Target, an Ig-like domain-containing protein from Acropora: MEKTITKLCLMLAMLYLVRMADAMTIESKVHGFTQPVITYFGLHNATGIAFIGSNISLTCTMENTIVGSFLKSGSPVAENERVTYLFQGSGNELYGNLEISQVKKDDSGVYTCVAYKAGIVVTREFVLKAVPYPSDVSSQSNNNTRSLE

Starting nanobody, numbered sequentially along the chain: QVQLVESGGGLVQPGGSLRLSCAASGFNPRTYRLTYMGWFRQAPGQGLEAVAAIDLDSGETYYADSVKGRFTISRDNSKNTLYLQMNSLRAEDTAVYYCAAKLVFRSNPNAFKLYWGQGTLVTVSS

Predicted starting complex, target first:
Amino acid sequence: MEKTITKLCLMLAMLYLVRMADAMTIESKVHGFTQPVITYFGLHNATGIAFIGSNISLTCTMENTIVGSFLKSGSPVAENERVTYLFQGSGNELYGNLEISQVKKDDSGVYTCVAYKAGIVVTREFVLKAVPYPSDVSSQSNNNTRSLE
Amino acid sequence: QVQLVESGGGLVQPGGSLRLSCAASGFNPRTYRLTYMGWFRQAPGQGLEAVAAIDLDSGETYYADSVKGRFTISRDNSKNTLYLQMNSLRAEDTAVYYCAAKLVFRSNPNAFKLYWGQGTLVTVSS
């Protein structure tokens, strides 16, 4: 009877210590792990506008990750003769460039930069609007008719 | 050229199991080094979720909390093939599952591309 009670108490104490160690280990890993962060995603000039026919680059700056990807409308971006991407790391930073040449109207949409670490996914969206070049850039307020062609 | 071909999806009842496979091919090993492979999923109307991954250099594996203890990622080095064993499946595991591979440039080890398969549908329904 006394041996049985002592064994049960020892077993409960061991289970408690294992639970404490597991909780501290899990909490330390979560708090000690630096979460992936996306600090920027978009065009260089921080606009959402690209002119049709131009060449553009969407830049994604990330920290604390070695894996990234680009999505368009929820699907992975496929490379072709106009669209390419590359990721490049330096220290604890990761830089992604999604390059689109000869922008078309259909390039408009929601783009997503994805940063991944240890089963954690962090995303940042950027809305691109492809618009035509203005047909005439002269200002009516200046009324310079010699610049009109 | 680079191709990731998923297979093993289908319809299964809750509590059942499926094994997904992904075969990677079509890259020049003198140009690229395959360093990571993983599984992602997307349920209807949801964002992309990272399910599991393996570092092909260290053998270290990573799992989403939602699948730990139920899913196991593994590889067959001789066949350049990634597997996902999915046990104790639940309705919330219903999604299109994508294989992904990280190919690092040998000329610049800090530069890479991530390639994706076309996906395989897993439906968990009674």

None of these binders was made or assayed; all structures and binding outcomes are computed predictions.

## Trial 1: F112Y

Variant F112Y had lower predicted affinity than the starting design, which remained the incumbent. In the binder's CDR3, F112 had rested against target V67, F87 and L94, with a hydrogen bond between its backbone and that of F87. Tyrosine added a hydroxyl, which may have been poorly accommodated among those nonpolar side chains. The variant could not be placed reliably on the target, so its own contacts were unknown.

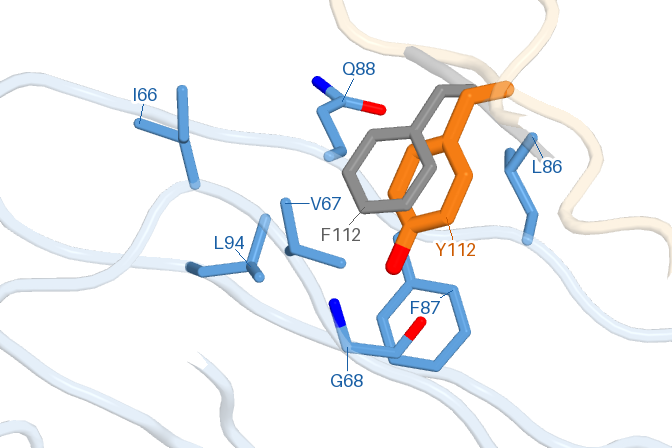
F112Y laid onto the incumbent's pose near target V67, F87 and L94, with the old side chain in gray, the new one in orange and target residues in blue. Dashes in these pictures mark polar contacts in a single prediction; the discussion ignores those that don't recur across predictions.

## Trial 2: N110T

If N110T were made, the prediction indicated, binding would probably be compromised. CDR3 residue N110 had lain against target G89, their backbones joined by a hydrogen bond. Threonine branches close to the main chain and might have disturbed that pairing in this design, but no dependable pose emerged to support the idea. The replacement was dropped.

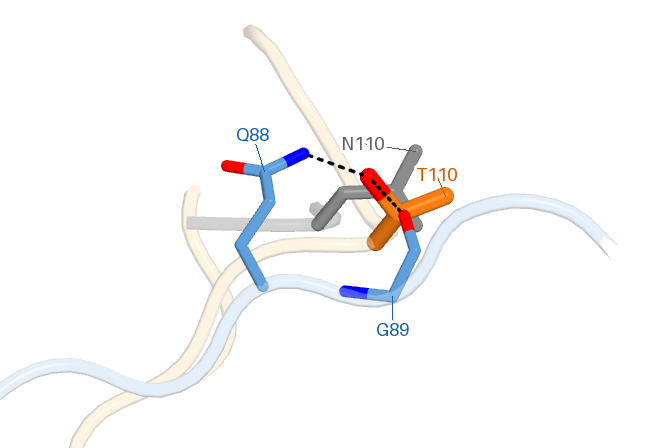
N110T beside target Q88 and G89.

## Trial 3: K113T

Predicted binding after K113T was worse than that of the incumbent, so lysine stayed. K113, in CDR3, had leaned on target E79 and formed a salt bridge with it. Threonine is short and uncharged, which made loss of that charge pairing a plausible cause, although the variant's binding geometry was unresolved.

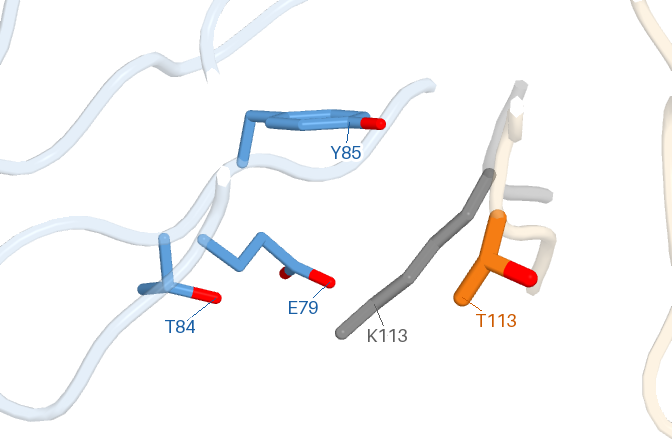
K113T overlaid on the incumbent's pose, with target E79, T84 and Y85.

## Trial 4: N110L

As for N110L, the binder ended up binding worse in the prediction, and the incumbent stood. Leucine put a hydrocarbon of similar size in place of the amide next to target G89. Unlike threonine, it does not branch at the beta carbon, so such branching could not explain both results at this position. Without a trustworthy pose, the cause remained open.

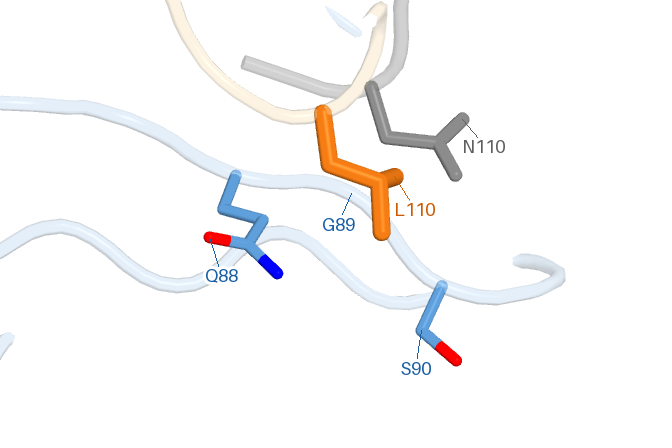
N110L laid onto the incumbent's pose near target Q88, G89 and S90.

## Trial 5: A111P

With A111P in place, predicted binding fell, and alanine was retained. CDR3 residue A111 had touched target L86 and sat between binder N110 and F112, both of which paired with the target's backbone. Proline restricts main-chain geometry and may have distorted this strand-like stretch. The variant's position on the target was too uncertain to confirm that.

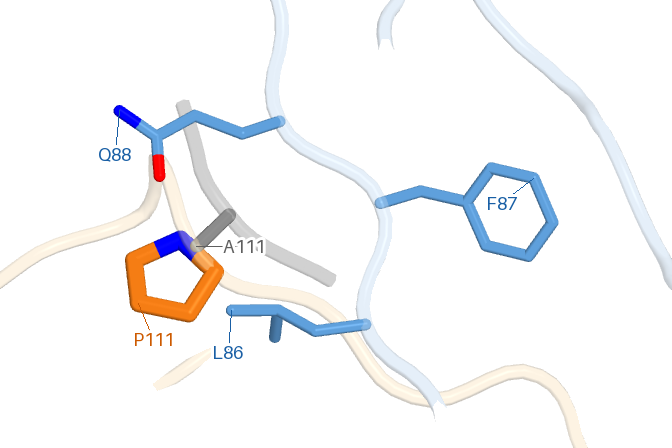
A111P superimposed on the incumbent's pose, with target L86, F87 and Q88.

## Trial 6: K102S+A111L

As far as binding the target went, K102S+A111L was predicted to be detrimental, and neither replacement was kept. In CDR3, K102 had donated a hydrogen bond to the backbone of target I66, while A111 had met target L86. Serine probably lacked the reach for that bond, and leucine may have crowded a spot that suited a methyl group. No reliable complex was obtained, and the effects could not be separated.

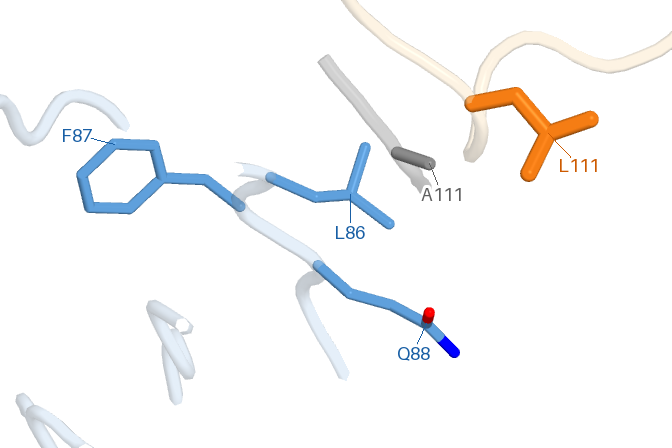
A111L laid onto the incumbent's pose beside target L86, F87 and Q88.

## Trial 7: Y36I+F112Y

Variant Y36I+F112Y had lower computed affinity than the incumbent and was set aside. Y36, in CDR1, had rested against target I66; isoleucine offered a nonpolar surface there but no aromatic ring. F112Y, facing target V67, F87 and L94, had already been unfavorable alone. The trial yielded no settled pose and said little about Y36I itself.

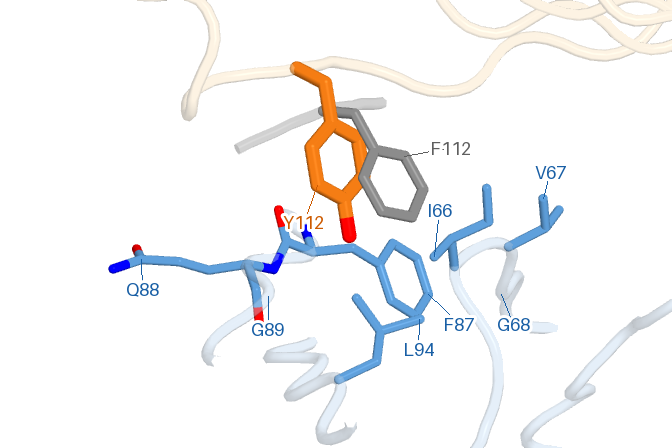
F112Y overlaid on the incumbent's pose among target I66, V67, F87 and L94.

## Trial 8: Y62V+F112Y

If Y62V+F112Y were made, binding would be expected to suffer, so the incumbent was unchanged. CDR2 residue Y62 had contacted A118 in a target loop, which the shorter valine might not have reached. However, the new contacts could not be established, and F112Y alone might have accounted for the decline.

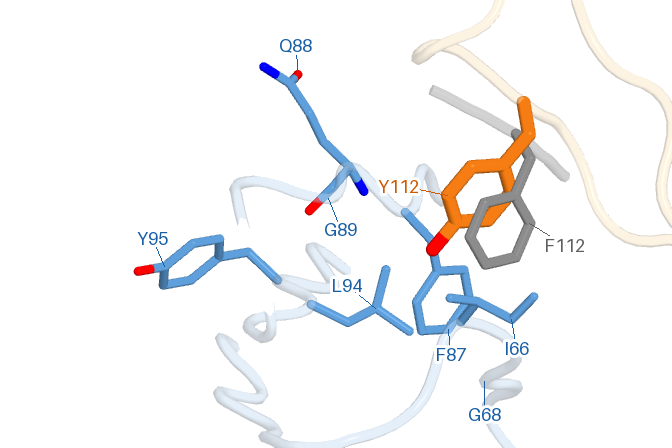
F112Y on the incumbent's pose, with target I66, F87, L94 and Y95.

## Trial 9: K102R+F112I

Modelled binding after K102R+F112I was worse than that of the incumbent, and the pair was discarded. Arginine preserved the charge at binder position 102 but offered a bulkier donor to the backbone of target I66. Isoleucine kept position 112 hydrophobic but lacked the flat ring that had met target V67, F87 and L94. Either change of shape could have mattered, and the variant had no well-defined placement to distinguish them.

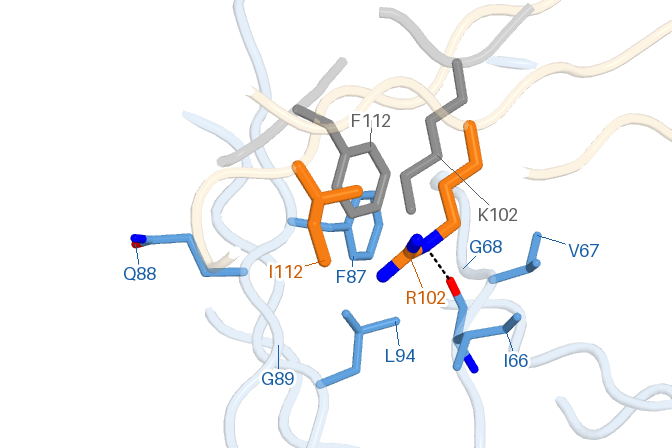
F112I and K102R with target I66, V67, F87 and L94.

## Trial 10: K102R+Y115N

As for K102R+Y115N, the binder ended up with weaker predicted binding, and neither replacement was carried forward. CDR3 residue Y115 had hydrogen-bonded to target E79. Asparagine can also donate such a bond but may have been too short. Because arginine simultaneously replaced the lysine bonded to target I66, and the resulting pose was uncertain, neither change could be singled out.

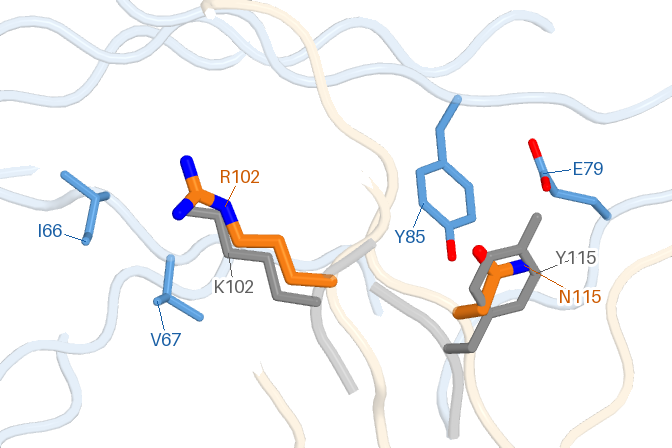
Y115N and K102R with target I66, V67, E79 and Y85.

## Trial 11: F105Y

With F105Y in place, computed binding fell, leaving the starting design as the incumbent. F105, in CDR3, had lain against target L86. A leucine side chain offers a hydroxyl no hydrogen-bonding partner, so the added polarity may have been costly. This inference rested on the old contact, since the variant could not be positioned with confidence.

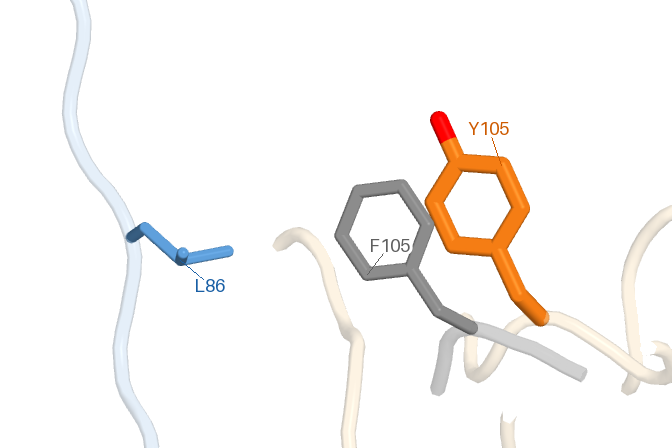
F105Y laid onto the incumbent's pose next to target L86.

## Trial 12: Y36F

As far as binding the target went, Y36F was predicted to be highly beneficial, and the variant became the incumbent. In CDR1, Y36 had contacted target I66, whereas F36 settled against target V67 and Y116. Further packing appeared between binder F40 and target V121, binder Y62 and target G119, and binder K113 and target Y85.

The only chemical difference was the missing hydroxyl. Its removal probably let the ring sit more comfortably on a nonpolar and aromatic surface, and the gains elsewhere suggested an adjustment across the wider interface.

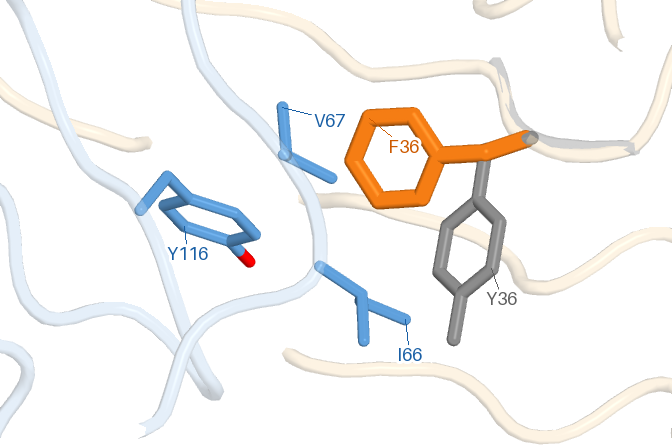
Y36F with target I66, V67 and Y116.

## Trial 13: N108L+L114T

Variant N108L+L114T had far higher predicted affinity than the Y36F incumbent and succeeded it, with all three replacements carried forward. Both new replacements lay in CDR3. N108 had made no persistent contact with the target, and L108 only grazed target Q88. L114 had packed against target V67 and S69 while its backbone hydrogen-bonded to target Y85. T114 preserved those interactions and added a side-chain hydrogen bond to the backbone of target G68.

Nearby, binder K113 gained a hydrogen bond to the backbone of target Y85, while binder F112 lost a contact it had made with target I66 in the preceding incumbent. Threonine plausibly suited this strand because it offered both a methyl group for packing and a hydroxyl for the target's main chain. Neither replacement was tried alone, however, so the gain belonged to the pair.

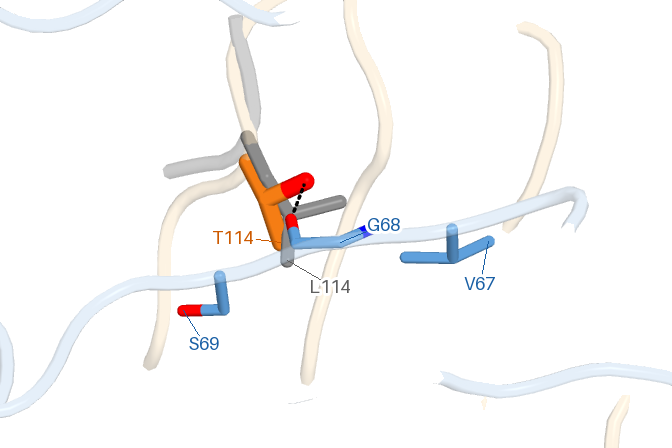
L114T against target V67, G68 and S69.

## Trial 14: N110Y

If N110Y were made, binding would be expected to stay about the same, and the incumbent was retained. In that design, binder N110 had hydrogen-bonded to the backbone of target G89 through both its main chain and its side chain. Y110 kept only the main-chain bond, suggesting that the amide was dispensable here. Threonine and leucine had been tried in the starting design, so their poorer outcomes could have reflected either those particular side chains or a less forgiving interface.

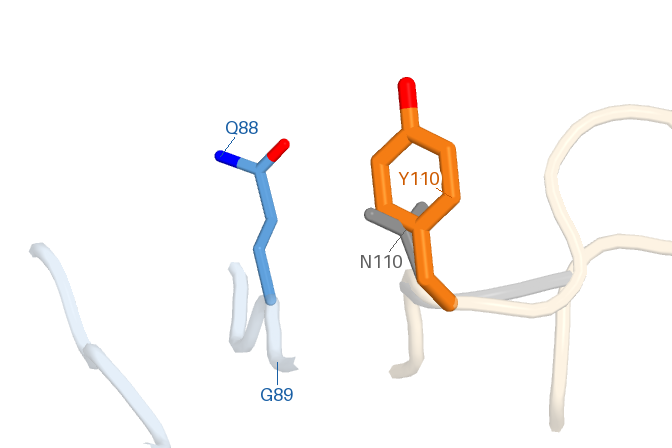
N110Y beside target Q88 and G89.

## Trial 15: F112M

Predicted binding after F112M was far worse than that of the incumbent, and phenylalanine stayed. M112 still met target V67 and F87 and kept the backbone pairing with F87, but the contact with target L94 disappeared. The slender, flexible methionine probably filled this hydrophobic site less completely than a rigid ring. Together with F112Y, the result suggested a preference for an aromatic side chain without a polar tip.

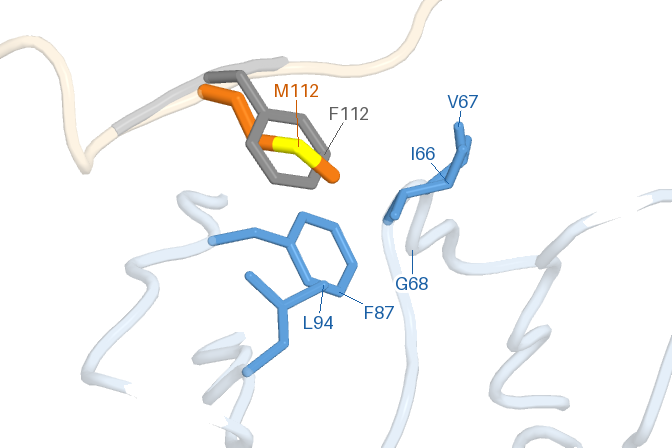
F112M among target V67, F87 and L94.

## The resulting design

The best design overall was Y36F+N108L+L114T. It was predicted to bind far better than the starting nanobody, and its interface was modelled with confidence.

Final sequence: QVQLVESGGGLVQPGGSLRLSCAASGFNPRTYRLTFMGWFRQAPGQGLEAVAAIDLDSGETYYADSVKGRFTISRDNSKNTLYLQMNSLRAEDTAVYYCAAKLVFRSLPNAFKTYWGQGTLVTVSS

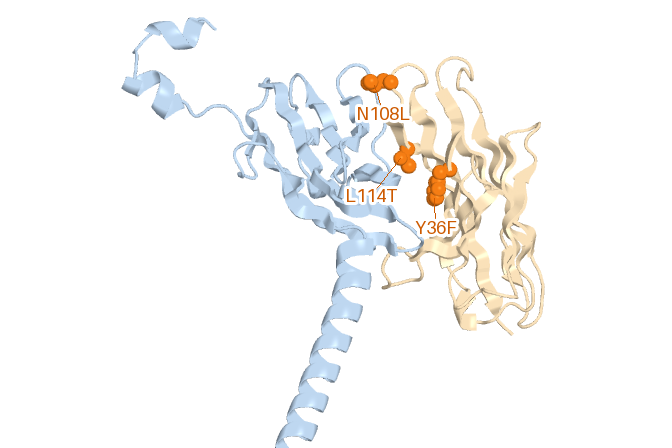
The whole final complex, with the target in pale blue, the binder in pale orange and the side chains from Y36F+N108L+L114T as orange spheres.

## What the predictions favored

The predictions favored a CDR3 running along the target strand from Y85 to G89, held by main-chain hydrogen bonds from binder positions 110, 112 and 114. The clearest side-chain preference in this stretch was phenylalanine at 112, against target V67, F87 and L94. Around it, the favored binder had a small alanine at 111, lysine at 113 for target E79, and threonine at 114 for the backbone of target G68, the last supported only in combination with L108. Position 110 accepted asparagine or tyrosine in the improved design.

Outside that stretch, phenylalanine was preferred to tyrosine at binder position 36, facing target V67 and Y116, and at 105, facing target L86. Binder K102 bonded to the backbone of target I66, and binder Y62 covered target A118 and G119, though neither was varied alone. Framework residues F40, L48 and A50 met the target surface around Y116, G119 and V121, and framework W116 met target S69 and P76; their preferences went unexplored.

The predictions argued against hydroxyls on the binder's rings at 36, 105 and 112, methionine at 112, proline at 111, and a short, neutral threonine at 113. At least in the starting design, they also disfavored threonine and leucine at 110. Overall, they favored nonpolar rings on the target's hydrophobic patches, with polar groups placed where its backbone or a complementary side chain could partner them.